# Designing a minibinder against hydrogenase maturation factor HypA

The target is hydrogenase maturation factor HypA from an Armatimonadota bacterium.

Target sequence: MHESGPAMQLLNYVLAEAKERGASRVVAIRLNLGAGTGLSPESLDLHFQHVAEGTIAEGARLDTQEVPLVYKCAECGQTTESEDRLVYCPECGQAKLAVQSGEDLQVEAVEFA

Starting binder sequence: NRARNRLRMPIIYSRAQARRQLESYRRQLARLERRFPGGSAAIAATIRELIREFEAFLRGPGDVLVTDPDTGFPIYQ

Computed backbone of the complex, before any changes:
Amino acid sequence: MHESGPAMQLLNYVLAEAKERGASRVVAIRLNLGAGTGLSPESLDLHFQHVAEGTIAEGARLDTQEVPLVYKCAECGQTTESEDRLVYCPECGQAKLAVQSGEDLQVEAVEFA
Amino acid sequence: NRARNRLRMPIIYSRAQARRQLESYRRQLARLERRFPGGSAAIAATIRELIREFEAFLRGPGDVLVTDPDTGFPIYQ
């Protein structure tokens, strides 16, 4: 029941890529996991292995690199990296942060057989 | 990197991740009060409410906390 969102989206993506290439198996997936997803590499792997059972991605190794949230303050222009969600700009105190990166999961590469 | 038209998805925390984010909100509140005293009452109120929501989740039996990616507040408890 726990969230089939990111893990299922990842599965659907790699299965579509595999079909496009005529691949018979997904061996490994290289990922950038944004801090803004709320997931850990371990949690993502656990959920992915669950949803991948019975598919050609079953047993695929996830090689996950965590990447931080990067914010830019619309008030003072400062850029801030954070491992956690921020409510206000630590430089100027205004609640004017805009996420520039690190809010999603990105697939960098998929290895097929 | 990202498609421009992508919809915002809820942010989902495990219990451990929710605890880490709660600790971050506590640090953010303390820093706000030290660094920007008197000028941030609405922001402080928002952080206190987020703290209360995350604490309530952690006192309950749930395995995941689903939050609004824009506000950070729980959508379902």

All structures and outcomes here are computed by comparing predicted interfaces, and none is measured.

## Trial 1

The first replacement is Ile47 to Phe, in the binder's second helix, where isoleucine rests against target Val87 and Tyr88. Predicted binding is much weaker, and the starting design remains the current lead. The variant cannot be placed reliably on the target, perhaps because the ring is too bulky here.

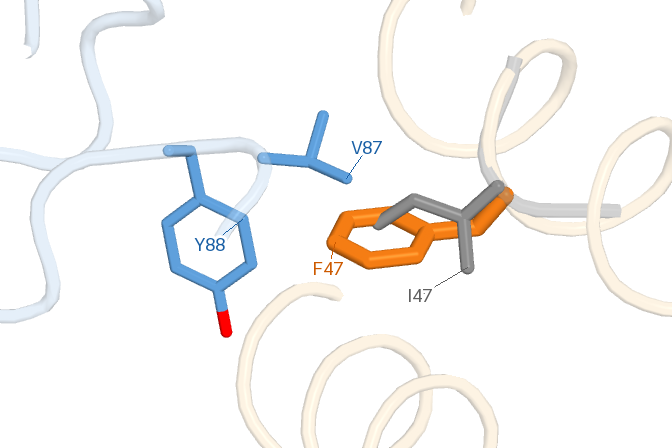
Ile47 to Phe, overlaid on the earlier pose near Val87 and Tyr88, with the old side chain gray, the new one orange and target residues blue. Here and below, any dashes link polar atoms that lie close in one sampled model; a bond that most other predictions lack is treated as absent in the text.

## Trial 2

Two replacements fall in the binder's first helix: Arg27 to Asn and Arg31 to Gln. Arg27 forms a salt bridge with target Asp84, while Arg31 touches target Pro90 and hydrogen-bonds to its backbone.

Predicted binding is essentially unchanged, and neither is kept. Asn27 has no stable partner and Gln31 only grazes target Tyr88, but binder Arg35 takes over the bond to Pro90, possibly compensating.

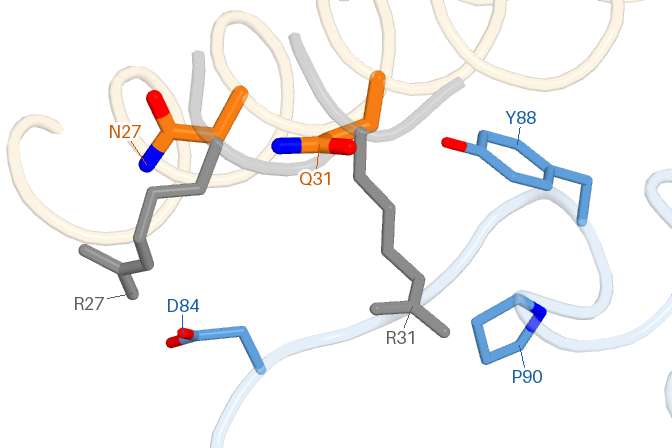
Arg27 to Asn and Arg31 to Gln, with target Asp84, Tyr88 and Pro90.

## Trial 3

Binder Gln17, in the first helix, touches target Leu39 and hydrogen-bonds to the backbone of Gly38 and Leu39. Changing Gln17 to Leu has no clear effect on expected affinity, so the current lead stands. Leucine lies against target Leu39 and Ser40, and binder Arg20 gains a salt bridge with target Asp84, which may offset the lost bonds.

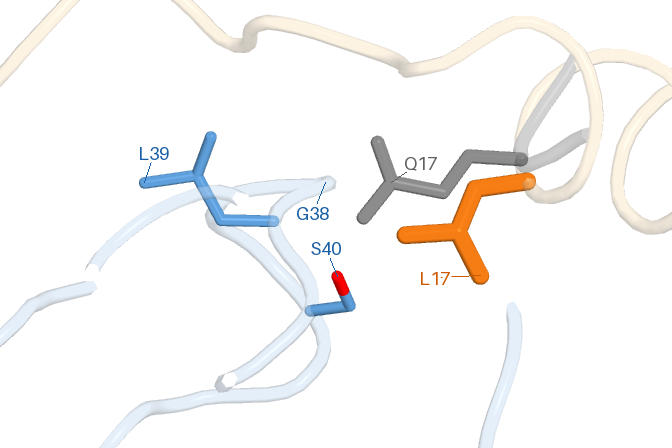
Gln17 to Leu, with target Gly38, Leu39 and Ser40.

## Trial 4

One helical turn along, Gln21 to Glu alters a binder residue that touches target Arg85 and hydrogen-bonds to its backbone. Predicted binding holds level, and the replacement is set aside. Glutamate loses that bond and sits near the like-charged target Asp84, so the contacts do not explain the tolerance.

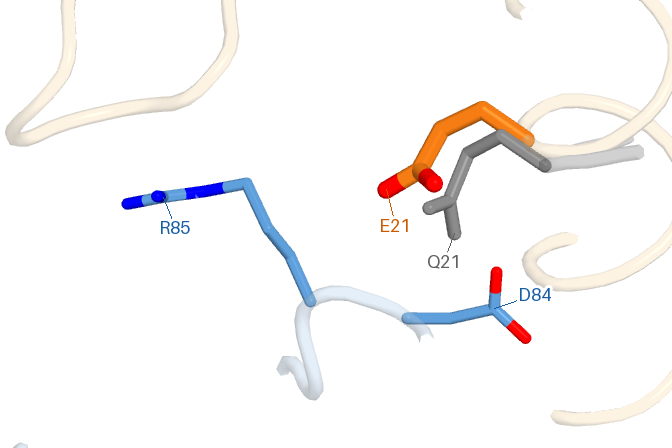
Gln21 to Glu, with target Asp84 and Arg85.

## Trial 5

Ile43 to Val shortens a side chain in the binder's second helix that contacts target Tyr88 and Ala95. Expected affinity stays about the same, as does the current lead. Valine still reaches Tyr88, suggesting that the Ala95 contact is dispensable.

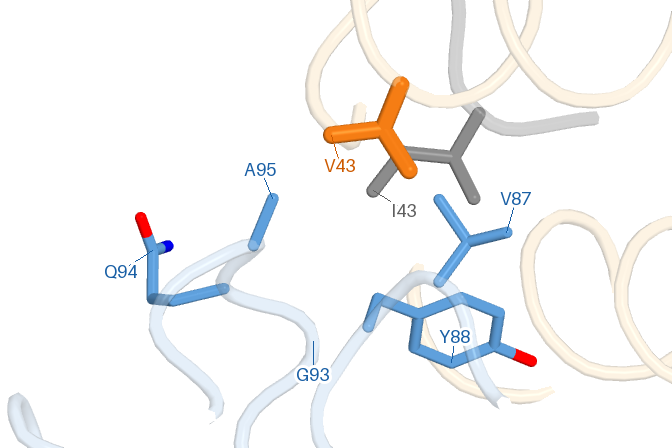
Ile43 to Val, with target Val87, Tyr88 and Gly93 through Ala95.

## Trial 6

Asn1 to Gln lengthens the binder's first residue, which has no lasting target contact. Predicted binding is similar, and Asn1 stays. Gln1 meets target Phe112 through packing and a backbone hydrogen bond, and binder Phe36 reaches target Tyr88, without evident benefit.

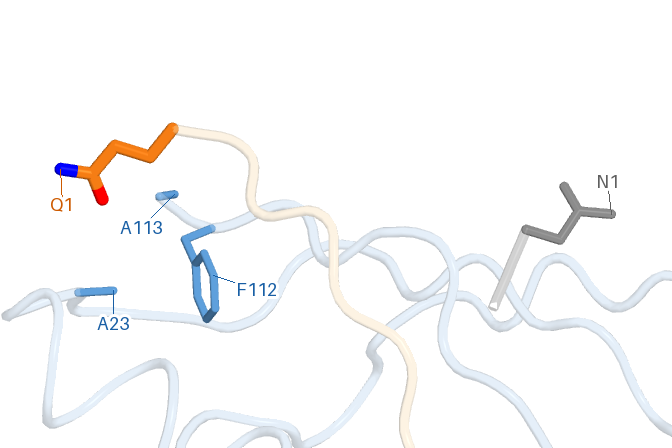
Asn1 to Gln near target Ala23, Phe112 and Ala113, with the old binder overlaid on the new pose.

## Trial 7

This trial pairs Met9 to Phe, in the binder's N-terminal loop, with Arg31 to His. Met9 only brushes target Gln9, and Arg31 holds the hydrogen bond to target Pro90.

The pair is predicted to strengthen binding, and the variant becomes the current lead. Phe9 nestles among target Pro6, Thr37, Leu39 and Leu105, while His31 lies against target Tyr88. Binder Asn5 gains a hydrogen bond to the backbone of target Val107, and binder Arg6 to target Gln106. A ring filling a largely nonpolar patch plausibly steadies the loop, although this trial cannot divide the credit between the replacements.

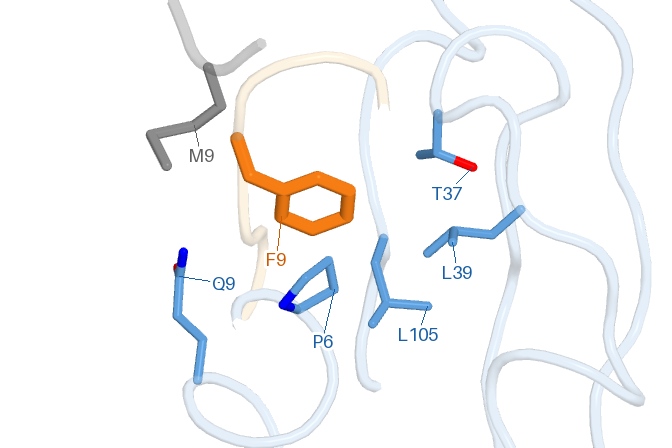
Met9 to Phe, with target Pro6, Gln9, Thr37, Leu39 and Leu105.

## Trial 8

Phe9 to Leu is combined with Ile43 to Ser. In the current lead, Phe9 occupies the patch around target Leu39 and Leu105, and Ile43 touches target Tyr88, Gln94 and Ala95.

Predicted binding is far weaker, and both are dropped. Leu9 reaches only target Pro6 and Gln9, and Ser43 trades its packing for a hydrogen bond to the backbone of target Gly93. The binder's N-terminus finds new partners, but its Arg6 and Leu7 lose contacts. Reduced nonpolar packing at either site could be responsible.

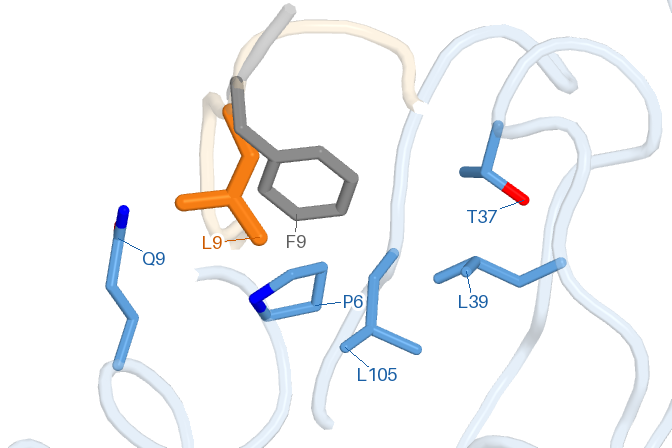
Phe9 to Leu, with target Pro6, Gln9, Thr37, Leu39 and Leu105.

## Trial 9

Phe9 to Tyr adds a hydroxyl to the binder ring that sits among target Pro6, Thr37, Leu39 and Leu105. This is expected to reduce affinity, so Phe9 stays. Tyrosine retains only Pro6, and the bonds from binder Asn5 and Arg6 to target Val107 and Gln106 disappear. The patch probably accommodates a polar tip poorly, unsettling the neighboring loop.

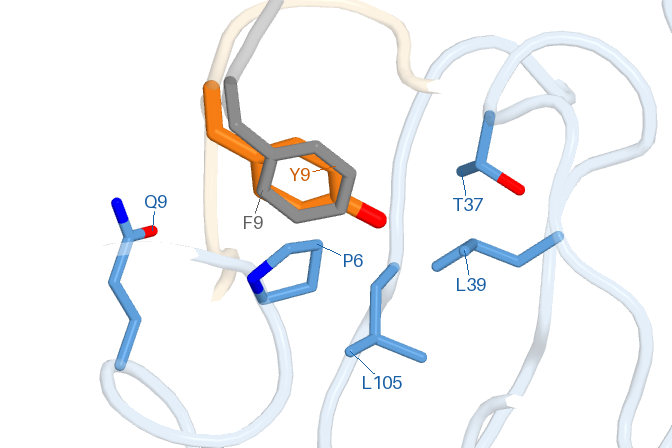
Phe9 to Tyr, with target Pro6, Gln9, Thr37, Leu39 and Leu105.

## Trial 10

Binder Arg6, in the same loop, forms a salt bridge with target Asp104 and a hydrogen bond with Gln106. With Arg6 to Tyr, predicted binding is comparable, and the current lead is retained. Tyrosine still packs against both residues and bonds to Gln106, so positive charge appears optional here.

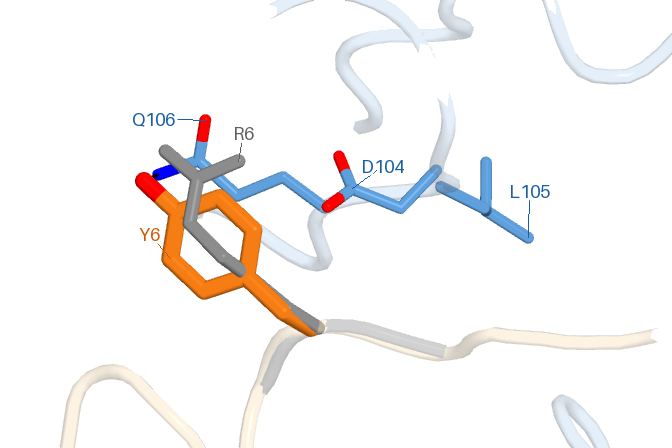
Arg6 to Tyr, with target Asp104, Leu105 and Gln106.

## Trial 11

Asn5 to Tyr and Arg8 to His both alter that binder loop. Asn5 touches target Tyr13 and bonds to the Val107 backbone through both its side chain and its backbone. Arg8 forms a salt bridge with target Glu103.

Together they are predicted to weaken binding and are discarded. Tyr5 keeps Tyr13 and the backbone pairing but loses the side-chain bond, while His8 merely skims target Gln9. Either lost polar link may contribute.

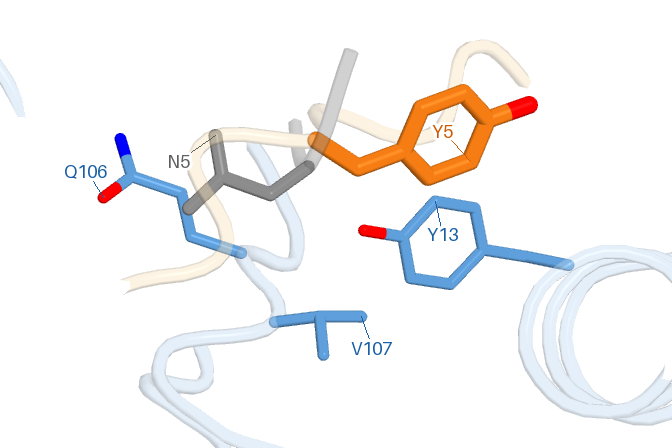
Asn5 to Tyr, with target Tyr13, Gln106 and Val107.

## Trial 12

Ile47 to Asn puts a polar group at the binder position facing target Val87 and Tyr88. Expected affinity hardly moves, and Ile47 stays. Asparagine makes only faint contact with either residue. Given the phenylalanine result, this position seems more sensitive to bulk than to lost packing.

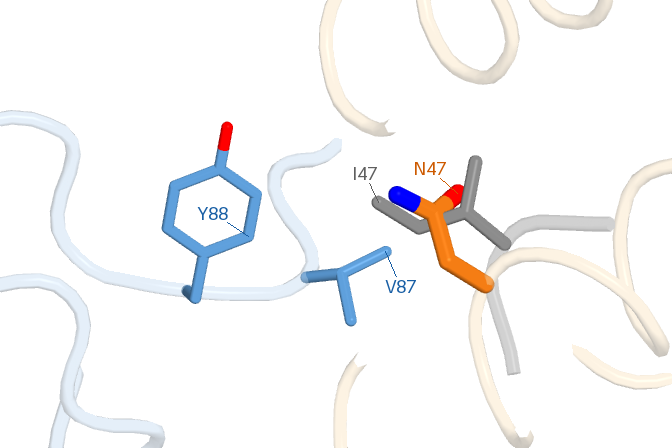
Ile47 to Asn, with target Val87 and Tyr88.

## Trial 13

Phe9 to Arg accompanies Ile47 to Leu, changing the binder's contacts with the target's Leu39 and Leu105 patch and with its Val87 and Tyr88. Predicted binding is weaker, leaving the current lead in place. Leu47 preserves isoleucine's contacts, whereas Arg9 leaves the patch for target Gln9. A charge at this nonpolar site is the likelier cause, though it is not tested alone.

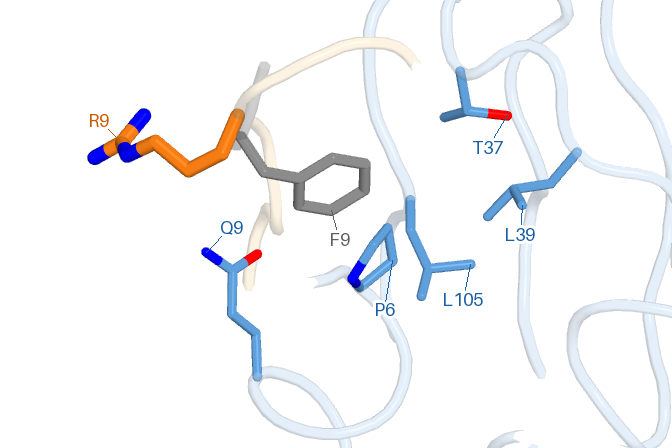
Phe9 to Arg, with target Pro6, Gln9, Thr37, Leu39 and Leu105.

## Trial 14

Tyr25 to Gly removes a side chain from the binder's first helix that hydrogen-bonds to target Arg85 and covers Val87. The replacement is expected to reduce affinity and is not adopted. Glycine makes no steady contact, and binder Gln21 and Thr71 also lose interactions with Arg85. Lost packing and a more flexible helix are both plausible reasons.

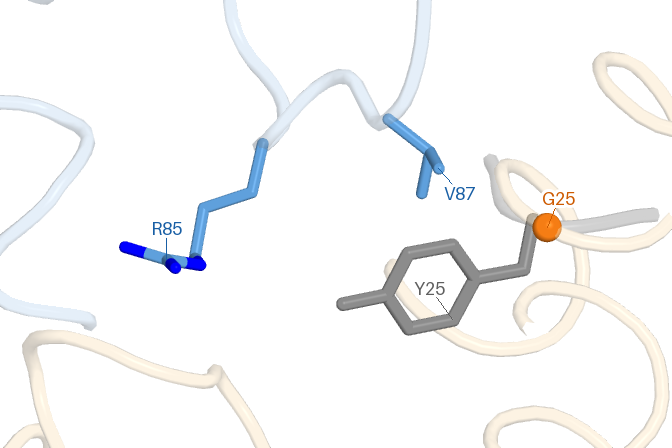
Tyr25 to Gly, with target Arg85 and Val87.

## Trial 15

Gln17 to Glu and Gln21 to Leu replace the binder amides that bond to the backbone of target Gly38 and Arg85, respectively. Predicted binding weakens, and both glutamines stay. Glu17 scarcely reaches Gly38, and Leu21 rests against target Asp84. Neither side chain can donate a hydrogen bond. Each position tolerated a different replacement earlier, so losing both donors together may be the cost.

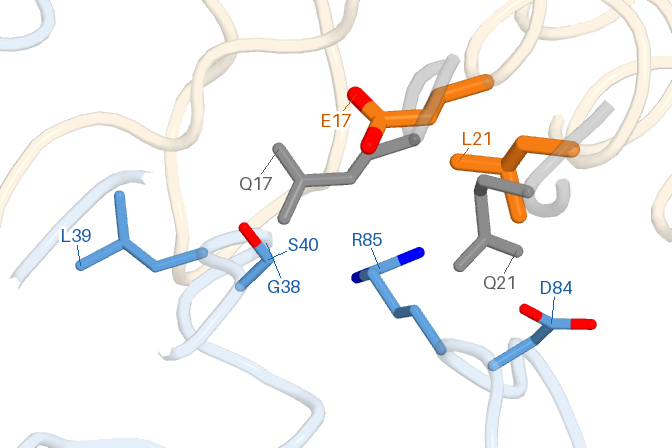
Gln17 to Glu and Gln21 to Leu, with target Gly38, Leu39, Ser40, Asp84 and Arg85.

## Trial 16

Arg35 to Lys keeps the charge at the end of the binder's first helix, where arginine lightly touches target Glu91. Predicted binding is much the same, and the current lead is unchanged. Lysine bonds to the backbone of target Pro90, but binder Gln17 loses contact with target Leu39, perhaps cancelling any gain.

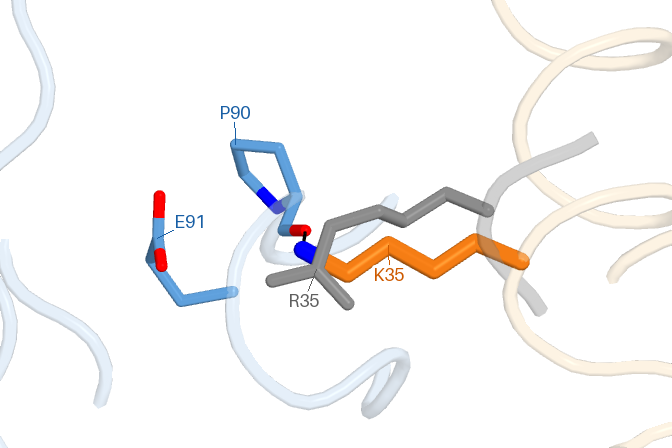
Arg35 to Lys, with target Pro90 and Glu91.

## Trial 17

Binder Leu32, in the first helix, packs against target Tyr88 and hydrogen-bonds to it through the binder backbone. Leu32 to Val is predicted to weaken binding, so leucine is retained. Both interactions survive, leaving the result unexplained by contacts. Valine's branching near the backbone may suit the helix poorly.

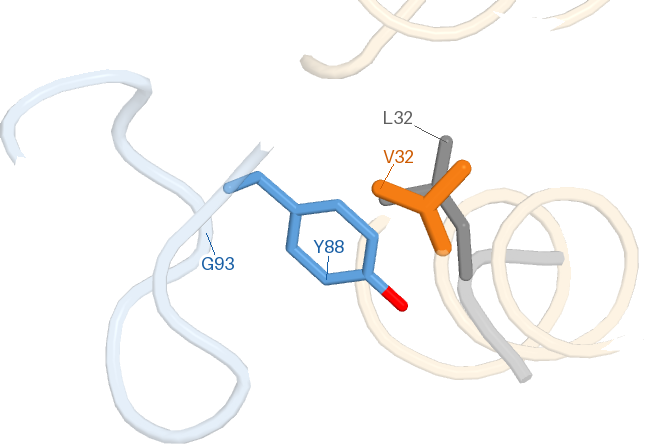
Leu32 to Val, with target Tyr88 and Gly93.

## Trial 18

Ile11 to Val trims a residue in the binder's first strand that touches target Gly36. This is expected to enhance affinity, and the variant becomes the current lead. Valine sits lightly against target Gly36, Thr37, Gly38 and Arg85. Binder Pro69 gains a backbone hydrogen bond to Arg85, while binder Tyr25 and Thr71 lose their bonds to it. The smaller residue may let the strand settle better, but the contacts give no clear explanation.

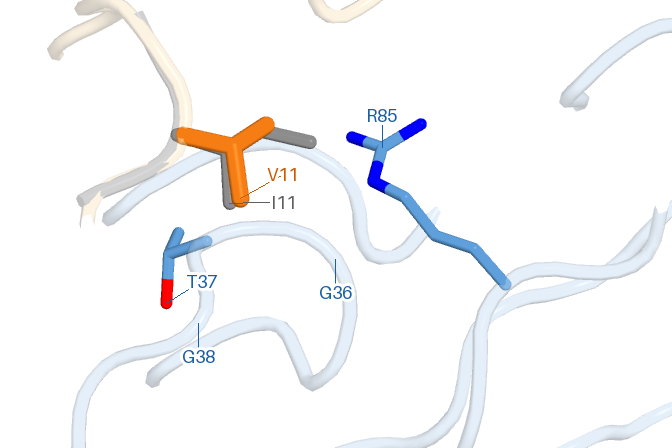
Ile11 to Val, with target Gly36, Thr37, Gly38 and Arg85.

## Trial 19

Arg8 to Tyr is paired with Leu32 to Ala. Binder Arg8 now only grazes target Gln9 and Glu103, and Leu32 still engages target Tyr88.

Expected affinity is about level, and neither is carried forward. Tyr8 hydrogen-bonds to target Asp104 and Gln9, Ala32 keeps the Tyr88 interactions, and binder Phe36 joins it there. Alanine may suit the helix better than valine, or the new contacts may mask a loss.

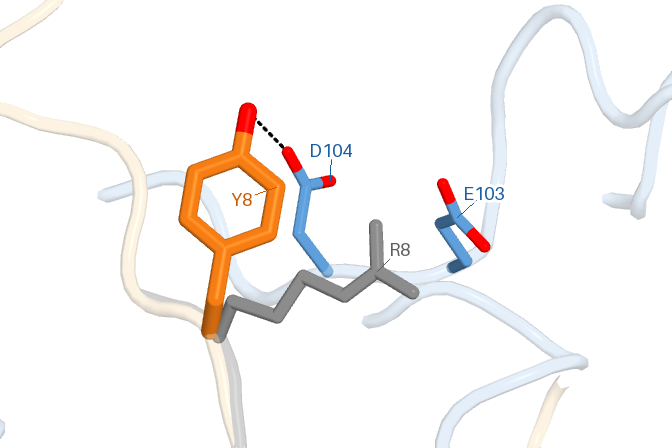
Arg8 to Tyr, with target Glu103 and Asp104.

## The final design

The best design comes from trial 18 and carries Met9 to Phe, Ile11 to Val and Arg31 to His. Its predicted binding is much stronger than the starting design's, and its interface is modelled with confidence.

Final binder sequence: NRARNRLRFPVIYSRAQARRQLESYRRQLAHLERRFPGGSAAIAATIRELIREFEAFLRGPGDVLVTDPDTGFPIYQ

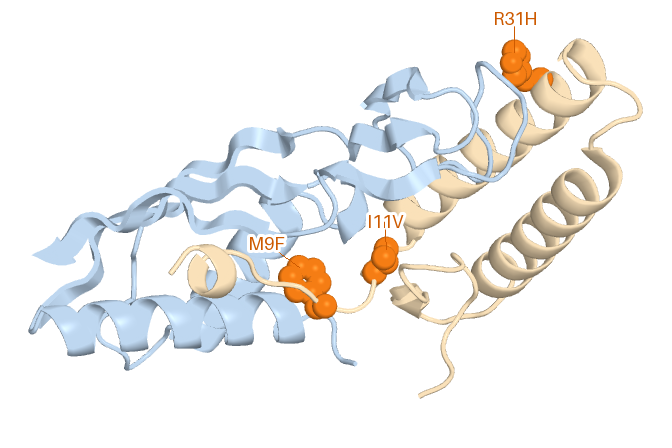
The final complex, with the target pale blue, the binder pale orange and the side chains that differ from the start as orange spheres.

## What the predictions favor

At the target patch formed by Pro6, Thr37, Leu39 and Leu105, the predictions favor a nonpolar ring, supplied by binder Phe9. Tyrosine fares worse there, as do leucine and arginine within paired replacements. Nearby, binder Asn5 and Leu7 pair with the backbone of target Val107 and Leu105. Position 6 accepts arginine or tyrosine, both of which bond to target Gln106, and position 11 does better with valine than isoleucine.

The other main surface is the target loop from Asp84 to Ala95. Binder Gln21 and Gln28 hydrogen-bond to its backbone, Tyr25 covers Val87, and His31, Leu32, Ile43 and Ile47 surround Tyr88. The predictions favor keeping these amides and this moderately sized packing, while the salt bridges to target Asp84 and Asp104 appear replaceable. They argue against phenylalanine at binder position 47, glycine at 25, valine at 32, and removing the hydrogen-bond donors at 17 and 21 together.